User: The surface at issue is a patch of neighbouring strands, plus a little loop, on a serine/threonine protein kinase from Corallococcus. The binder covering it is a nanobody. Both chains are numbered sequentially from their first residue.
Target sequence: MTPPPSANAPPAPPVEDAAKAVGTLQVSAIPYATVFLGAKRLGDVQGRTSFKVAPGTYTLQFQHPAGSRTYTVVVPANGTVTQDFRAPKSR
Starting nanobody: QVQLQESGGGLVQPGGSLRLSCAASGDLSSMKLVGWYRQAPGHQRELVAVKVNGGGADYTESVKGRFTISRDNARKMVYLQMNSLKPEDTAVYYCNAAKTYSFSVDGDGYDYWGQGTQVTVSS

Structure prediction before any mutation:
């Protein structure tokens, strides 16, 4: 199994490389979470948002003071993976 | 709904091979991902292999070139061929499947998990 060619390029790719594939990671966090993809902090998320991401297998983590959750996500080339997070009740 | 049952674990010498099987009791072809995780005593559960339905596979670095995940939707089976086994491969192996492109590592998602099969690699 070989990985796809290098895939990246958000809205101003200078991009001569039309063979690059990009996937979409949609996340939802209620009420909110800090979201990490691998070692990279994607930011604070409230509700639903999307990120353009190179295809591949990643660790996705939602961090919240009431409890964190970790997922293995596979971002398909030219496709979408969606992962929802709801914070546990703290009391 | 899918229920998963692993088999094929056992005791094997270093350098040996095993083929793990995972039988599904539902429509495996609707699952976008199938995978294998393992958990050794005192360690957290770790991804071993994942395969996209109709697509490719990915592996944790320590098993690349030695392990192969496959699926047979008609027979409702997921397999893990394990070659060149090492003592550090000793663990309980879990099959899982998901209707999305995501597995919950904490076990509180919508993916389906088997109960595990023990693999022991020892001389």
């Amino acid at each position: 199994m070989t990985p796809p060619p290098s895939a990246n390029a958000p809205p101003a790719p200078p991009v001569e490389d039309a063979a690059k594939a990009v996937g979409t990671l949609q996340v939802s966090a209620i009420p909110y979470a800090t979201v990490f993809l691998g070692a990279k902090r994607l930011g604070d998320v409230q509700g639903r948002t999307s990120f353009k991401v190179a295809p591949g297998t990643y660790t996705l983590q939602f961090q919240h003071p009431a409890g964190s959750r970790t997922y293995t996500v596979v971002v398909p080339a030219n496709g979408t993976v969606t992962q929802d997070f709801r914070a546990p009740k703290s009391r | 709904q899918v229920q998963l049952q692993e088999s094929g674990g056992g005791l094997v010498q270093p350098g040996g091979s095993l083929r793990l099987s995972c039988a599904a009791s539902g429509d495996l072809s609707s699952m976008k991902l199938v995978g294998w995780y393992r958990q050794a005593p005192g360690h957290q559960r770790e991804l071993v292999a994942v395969k996209v339905n109709g697509g490719g596979a990915d592996y944790t670095e320590s098993v690349k070139g030695r392990f192969t995940i496959s699926r047979d939707n008609a027979r409702k089976m997921v397999y893990l061929q394990m070659n060149s086994l090492k003592p550090e491969d000793t663990a309980v192996y879990y099959c899982n499947a998901a209707k999305t492109y995501s597995f919950s590592v904490d076990g509180d998602g919508y993916d389906y998990w088997g109960q595990g099969t023990q693999v022991t690699v020892s001389s």
What does the binder touch?

Advisor: Mostly the target's run from Arg69 to Val74, with Thr57, Pro76, Val81 and Gln83 around it. The nanobody's third binding loop, CDR3, lies along that run: the backbones of its Tyr101, Phe103 and Val105 hydrogen-bond with the backbones of target Val74, Thr72 and Thr70. Binder Asp106 and Asp108 face Arg69, the latter in a salt bridge. Leu33 in CDR1 and Val50 in CDR2 pack against Val74, while Asp58 in CDR2 meets Thr57. All of this, structures and binding effects alike, comes from computation; none of it is an experimental finding.

User: Phenylalanine in place of Tyr101 together with glutamine in place of Asp106, both in CDR3: good idea or bad idea for binding?

Advisor: Bad idea; predicted binding drops, so the starting design stays the best. Tyr101 packs on target Val74, Pro76 and Val81. Phe101 keeps the backbone bond to Val74 but packs only on Val81. Gln106 still lies against Arg69 and bonds to the backbone of Thr70, as Asp106 does. One likely factor is the loss of a negative charge beside Arg69, though the pair can't be separated.

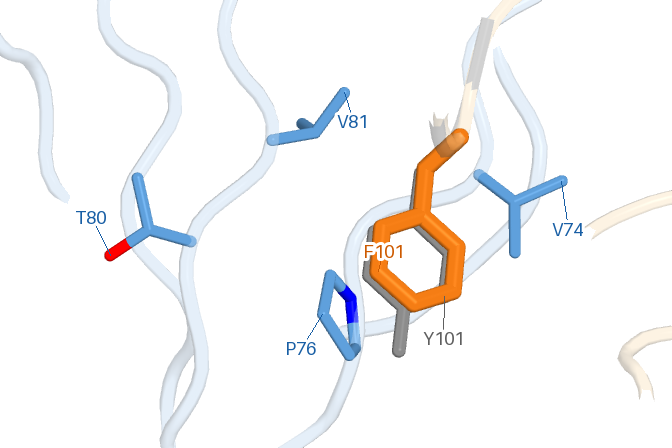
Phenylalanine (orange) in place of Tyr101 (gray), with target residues Val74, Pro76, Thr80 and Val81 in blue. Throughout, dashed lines are the polar contacts of just the one model drawn; the text counts only contacts that most of the models share.

User: Is the candidate with leucine in place of both Tyr101 and Val105 worse at binding the target than the best design so far?

Advisor: No, it is predicted to be better, and both mutations carry forward. Leu101 keeps the backbone bond to Val74 and the packing on Pro76 and Val81, though not the side-chain packing on Val74. Leu105 holds the same contacts with Thr70 and Tyr71 as valine does. Nearby, Val52 now reaches Val74, Ser102 reaches Val73, and Asp108 hydrogen-bonds to Tyr71. Leucine's greasy side chain plausibly suits this largely nonpolar patch, but which mutation helps more is unknown.

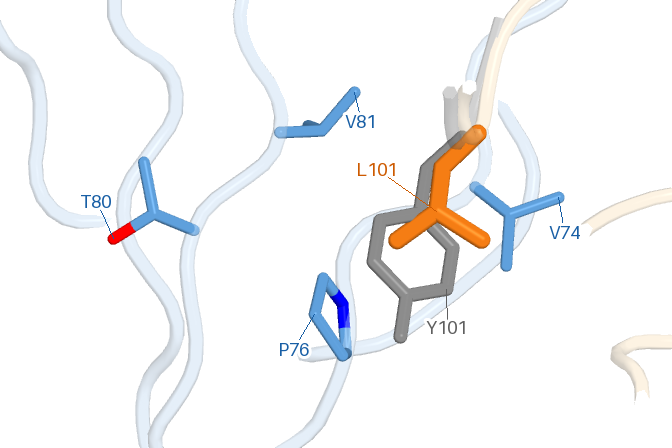
Leucine in place of Tyr101, shown with target residues Val74, Pro76, Thr80 and Val81.

User: Is isoleucine in place of Phe103, mid-CDR3, a neutral change as far as binding goes?

Advisor: No, it's beneficial by prediction, and it becomes part of the best design so far. The contacts don't say why. Phe103 packs its ring on target Thr72; Ile103 gives that up and keeps only the backbone bond to the same residue. Ser102 also loses its touch on Val73. Here the mutation stands alone, so the predicted gain belongs to it, even with fewer contacts to show.

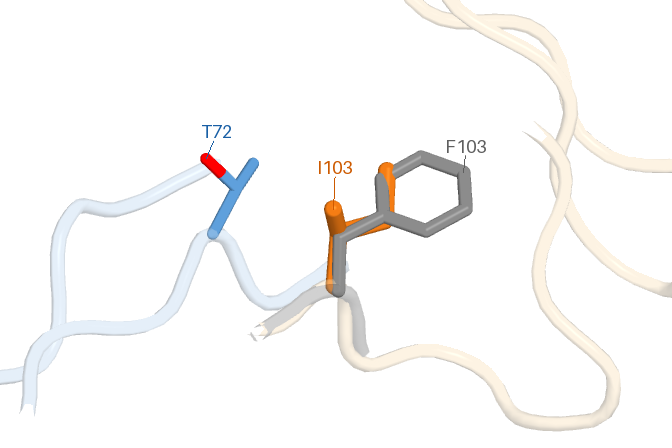
Isoleucine in place of Phe103, beside target residue Thr72.

User: Is the binding of the binder to the target lower or higher after glycine replaces Ser102 and asparagine replaces Asp106?

Advisor: Much lower, according to the model, so neither is kept. Ser102 hydrogen-bonds to target Gln83; glycine has no side chain to do so and only grazes Thr72, Val73 and Gln83. Asn106 retains both the packing on Arg69 and the bond to the backbone of Thr70, but not the negative charge. Val50 also leaves Val74, and Asp108 loses its bond to Tyr71. The missing side chain at 102 may matter, but the pair doesn't isolate it.

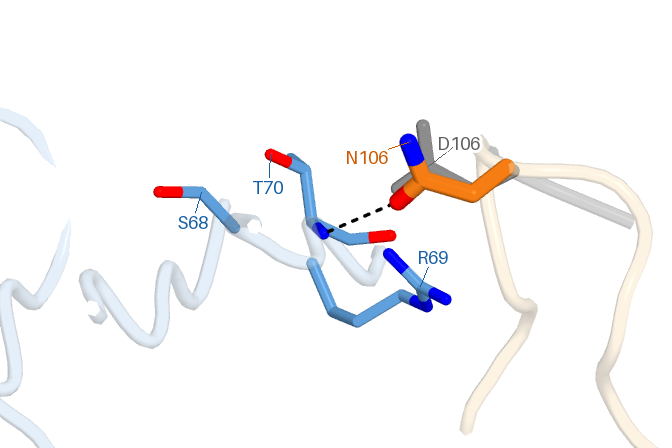
Asparagine in place of Asp106, with target residues Ser68, Arg69 and Thr70.

User: Tyrosine in place of Leu101 and methionine in place of Ile103: good idea or bad idea?

Advisor: Bad idea; predicted binding falls sharply, and the best design so far is unchanged. The direct contacts hardly hint at it. Tyr101 matches Leu101, with the backbone bond to Val74 and packing on Pro76 and Val81. Met103 keeps the backbone bond to Thr72 and even adds packing there. The one visible loss is the bond from Asp108 to target Tyr71, which seems too little to explain so large a drop.

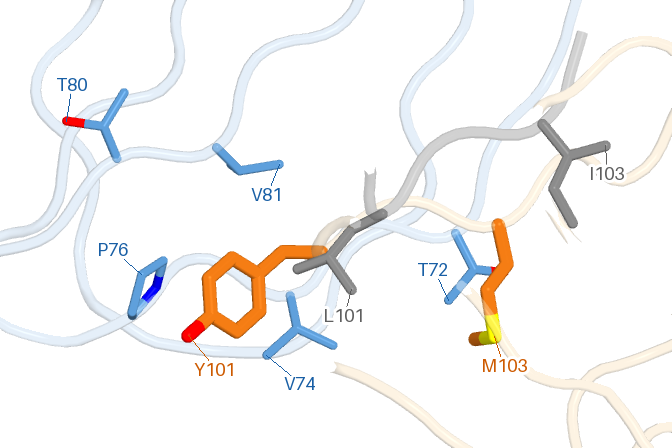
Tyrosine in place of Leu101 and methionine in place of Ile103, near target residues Thr72, Val74, Pro76, Thr80 and Val81.

User: Is the candidate with valine in place of Ser102 and aspartate in place of Tyr110 worse at binding than the best design so far?

Advisor: No, it is better in the predictions, and both mutations are carried forward. Ser102 has its hydrogen bond to Gln83; Val102 trades that for packing on target Tyr71 and Val73. Position 110, late in CDR3, has no steady contact with the target before or after. Val50 lets go of Val74, and Leu101 of Val81. A nonpolar side chain beside Val73 is a sensible match, but any share owed to Asp110 can't be ruled out.

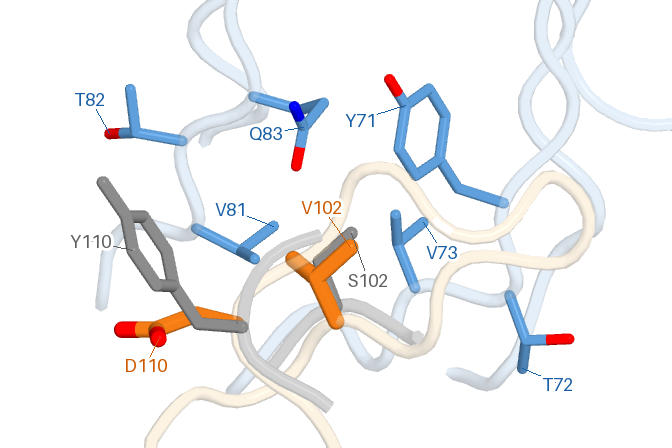
Valine in place of Ser102 and aspartate in place of Tyr110, with target residues Tyr71, Thr72, Val73, Val81, Thr82 and Gln83.

User: Is leucine in place of Asp58, in CDR2, with tyrosine in place of Leu105, in CDR3, a neutral change?

Advisor: No, it's strongly detrimental by prediction, and the best design so far stands. Asp58 packs on target Thr57 and hydrogen-bonds to it; Leu105 packs on Thr70 and pairs with its backbone. With both replaced, the model can't settle on a reliable placement, so there are no new contacts to read. Leucine's side chain can't hydrogen-bond to Thr57, which may be part of the trouble.

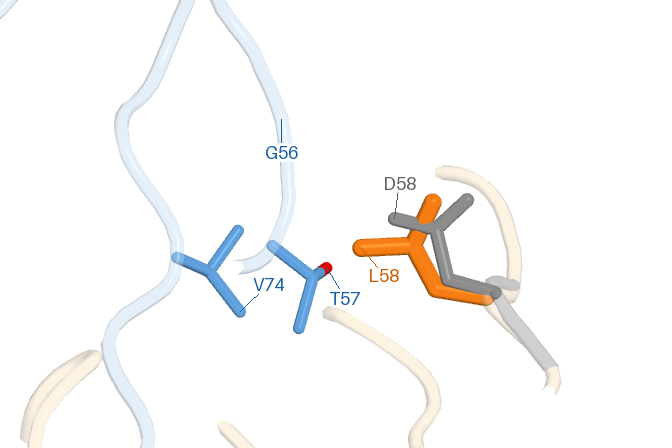
Leucine in place of Asp58, laid onto the earlier design's pose, with target residues Gly56, Thr57 and Val74.

User: Is binding lower or higher after tyrosine replaces Leu101 and isoleucine replaces Ser104?

Advisor: Far lower, the predictions say, and both are dropped. Leu101 packs on target Val74 and Pro76 as well as pairing with the backbone of Val74, and Ser104 sits against Tyr71. The modelled complex loses any dependable arrangement, so what the new side chains do is unclear. Isoleucine is bulkier than serine and may crowd Tyr71, but tyrosine at 101 could equally be at fault.

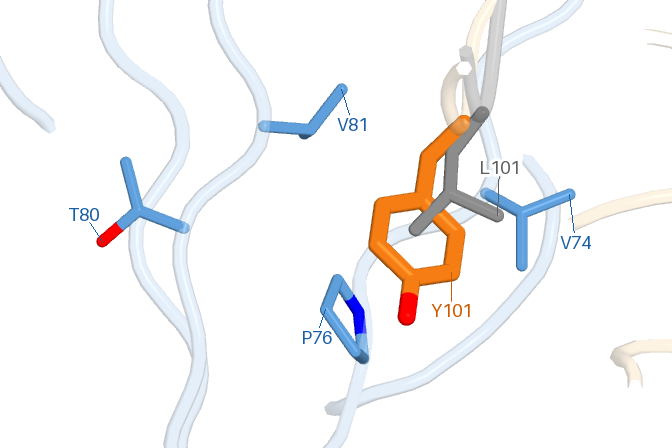
Tyrosine in place of Leu101, with target residues Val74, Pro76, Thr80 and Val81.

User: Tryptophan in place of Ser104 and leucine in place of Asp106: good or bad for binding?

Advisor: Bad; a large loss is predicted, and the best design so far remains. Small Ser104 packs on target Tyr71, while Asp106 lies on Arg69 and bonds through its side chain to the backbone of Thr70. No trustworthy pose emerges for the double mutant. Leucine brings no charge to Arg69, a likely handicap, though the much larger tryptophan may do harm too.

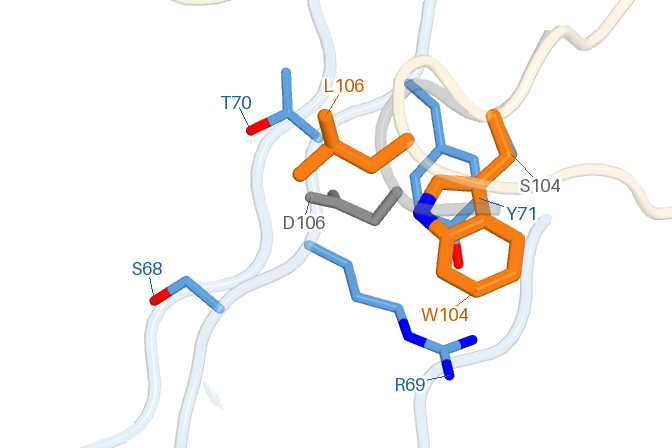
Tryptophan in place of Ser104 and leucine in place of Asp106, by target residues Ser68, Arg69, Thr70 and Tyr71.

User: Is the candidate with lysine in place of Leu33 and leucine in place of Val50 worse than the best design so far?

Advisor: Yes, much worse by prediction, so neither goes forward. Leu33, in CDR1, packs on target Val74; Val50, in CDR2, now packs on Thr57. The model offers no firm placement for the new pair. Lysine puts a positive charge where a greasy side chain meets a valine, a probable mismatch. Leucine at 50 is a milder swap, but its effect isn't tested separately.

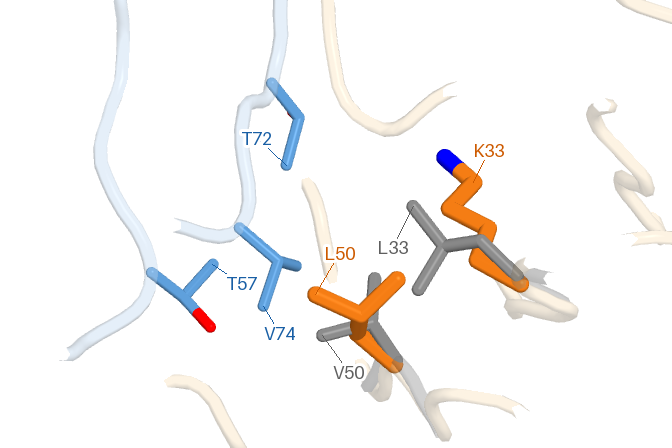
Lysine in place of Leu33 and leucine in place of Val50, laid onto the earlier design's pose, with target residues Thr57, Thr72 and Val74.

User: Is asparagine in place of Leu105 a neutral change?

Advisor: No, it's predicted to be highly detrimental, and leucine stays. Yet Asn105 shows more contacts: it keeps the backbone bond and packing at Thr70, then adds packing on target Tyr71 and hydrogen bonds to Thr72 and its backbone. Only Asp108's bond to Tyr71 disappears. This mutation is alone, so the loss is its own. Perhaps a polar side chain simply pays too much here for giving up leucine's nonpolar surface.

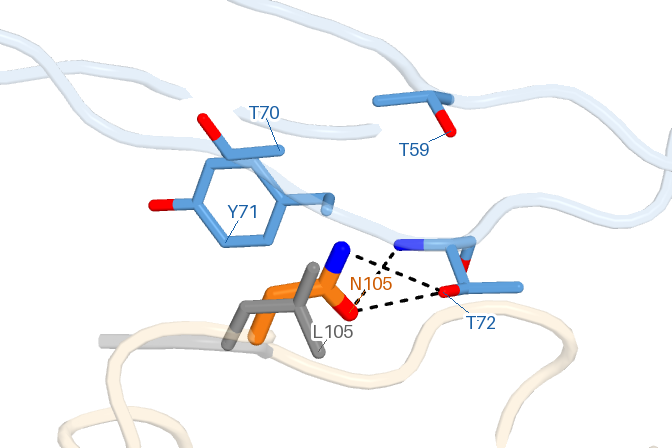
Asparagine in place of Leu105, with target residues Thr59, Thr70, Tyr71 and Thr72.

User: Is binding lower or higher after histidine replaces Val102 and asparagine replaces Ile103?

Advisor: Much lower in the predictions, and the best design so far holds. Val102 packs on target Tyr71 and Val73, and Ile103 pairs with the backbone of Thr72. The altered loop gets no reliable pose. Both mutations swap a nonpolar side chain for a polar one, which probably suits this stretch poorly, but they can't be ranked against each other.

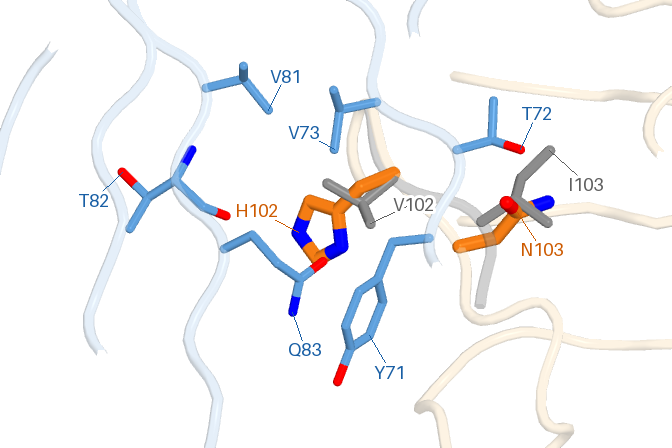
Histidine in place of Val102 and asparagine in place of Ile103, near target residues Tyr71, Thr72, Val73, Val81, Thr82 and Gln83.

User: Asparagine in place of Asp106 and tyrosine in place of Asp108: good idea or bad idea?

Advisor: Bad idea; binding is expected to drop, and both aspartates stay. Asn106 still packs on target Arg69 but loses the bond to the backbone of Thr70. Tyr108 also packs on Arg69, without the salt bridge or the contacts with Tyr71 that Asp108 makes. Removing two negative charges opposite an arginine is the likeliest reason.

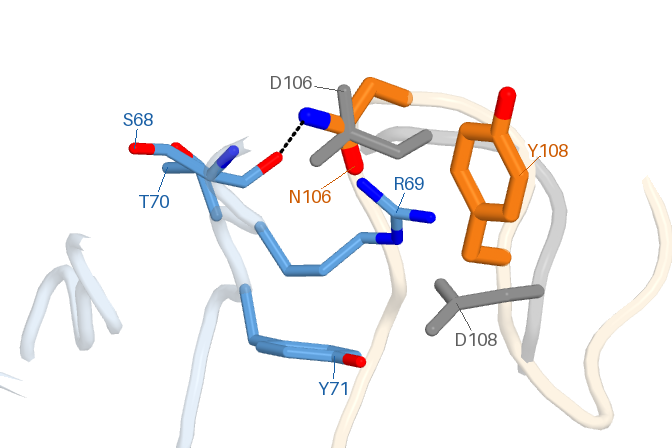
Asparagine in place of Asp106 and tyrosine in place of Asp108, with target residues Ser68, Arg69, Thr70 and Tyr71.

User: Is the candidate with threonine in place of Val102 and glutamate in place of Asp108 worse than the best design so far?

Advisor: Yes, it is worse by prediction, and it is set aside. Thr102 keeps packing on target Val73 and gains a hydrogen bond to Gln83, but leaves Tyr71. Glu108 preserves the charge and the salt bridge with Arg69, yet loses both contacts with Tyr71. Leu101 regains Val81, while Val50 loses Thr57. The shared loss at Tyr71 may count, though neither mutation is isolated.

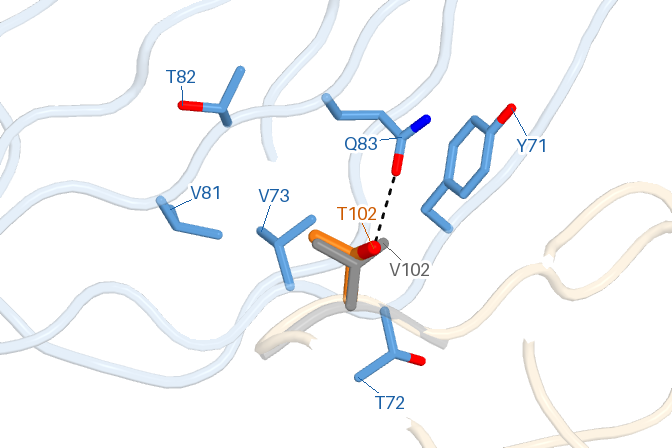
Threonine in place of Val102, with target residues Tyr71, Thr72, Val73, Val81, Thr82 and Gln83.

User: Is phenylalanine in place of Leu105 with asparagine in place of Asp106 a neutral change?

Advisor: No, it's severely detrimental in the model, so the best design so far is untouched. Phe105 loses the backbone bond to target Thr70 and the packing there, leaving only faint contact with Thr70 and Thr72. Asn106 keeps its contacts with Arg69 and the backbone of Thr70. The bulkier ring may fit badly at 105, but the charge lost at 106 could contribute.

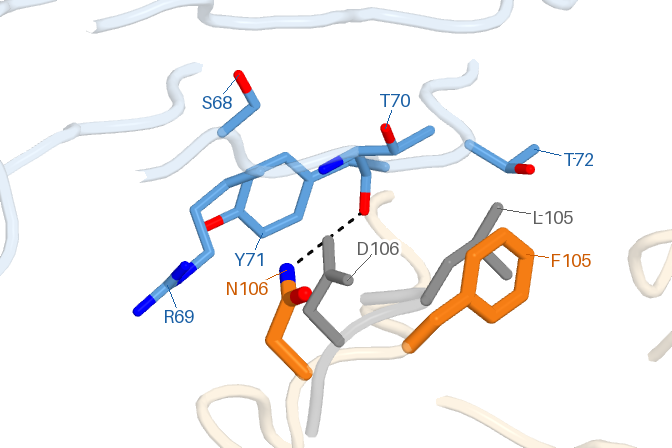
Phenylalanine in place of Leu105 and asparagine in place of Asp106, by target residues Ser68, Arg69, Thr70, Tyr71 and Thr72.

User: Is binding lower or higher after threonine replaces Asp58?

Advisor: Neither; it is predicted to be essentially the same, and aspartate is retained. Thr58 packs on target Thr57 and hydrogen-bonds to it, just as Asp58 does. Val50 loses its packing on Thr57, with little apparent cost. Both side chains can hydrogen-bond, so a negative charge seems unnecessary at this spot.

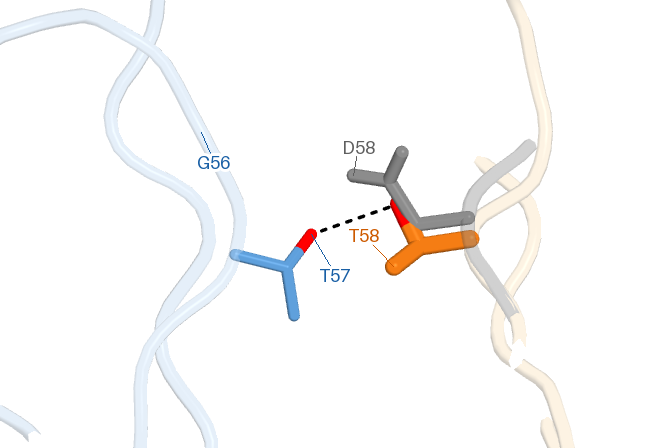
Threonine in place of Asp58, with target residues Gly56 and Thr57.

User: Leucine in place of Asp106, on its own: good idea or bad idea?

Advisor: Bad idea; a large drop in binding is predicted, and aspartate stays. Leu106 still packs on target Arg69, but the side-chain bond to the backbone of Thr70 is gone, as is Asp108's bond to Tyr71. With no other mutation present, the loss traces to this one. Leucine offers neither a negative charge for Arg69 nor a polar group for Thr70.

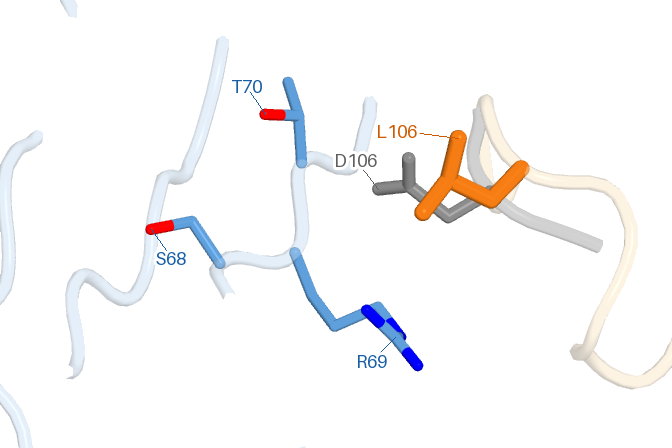
Leucine in place of Asp106, with target residues Ser68, Arg69 and Thr70.

User: Which design comes out on top, then?

Advisor: The one carrying Leu101, Val102, Ile103, Leu105 and Asp110, predicted to bind far better than the starting nanobody.
Final sequence: QVQLQESGGGLVQPGGSLRLSCAASGDLSSMKLVGWYRQAPGHQRELVAVKVNGGGADYTESVKGRFTISRDNARKMVYLQMNSLKPEDTAVYYCNAAKTLVISLDGDGDDYWGQGTQVTVSS

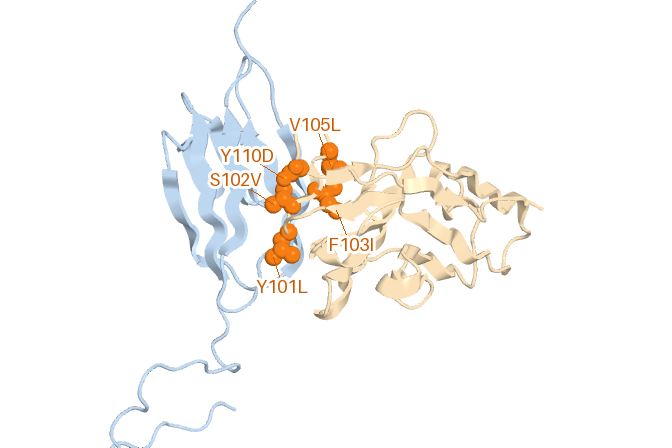
The whole final complex, target in pale blue and binder in pale orange, with the side chains that differ from the start as orange spheres.

User: So what does this target want from a binder?

Advisor: The predictions favor a CDR3 that runs along target residues 70 to 74, with its backbone paired to Thr70, Thr72 and Val74, and nonpolar side chains at 101, 102, 103 and 105. Leucine at 105 has the firmest support, since asparagine alone there costs a great deal. Isoleucine at 103 beats phenylalanine on its own. Leucine at 101 and valine at 102 look favorable, but they are only ever tested in company.

Aspartate at 106 matters for Arg69 and the backbone of Thr70: leucine alone does badly, and every pair with asparagine or glutamine there falls short. Aspartate at 108 is best kept too, for Arg69 and Tyr71, though glutamate and tyrosine are tried only alongside other mutations. At 58, a side chain that hydrogen-bonds to Thr57 suffices, whether aspartate or threonine.

More tentatively, keep serine at 104, where isoleucine and tryptophan appear only in failing pairs, and keep Leu33 and Val50 nonpolar. Avoid polar side chains at 105 and the loss of charge at 106. Don't judge by contact alone, either: asparagine at 105 gains contacts and still fares far worse in the predictions.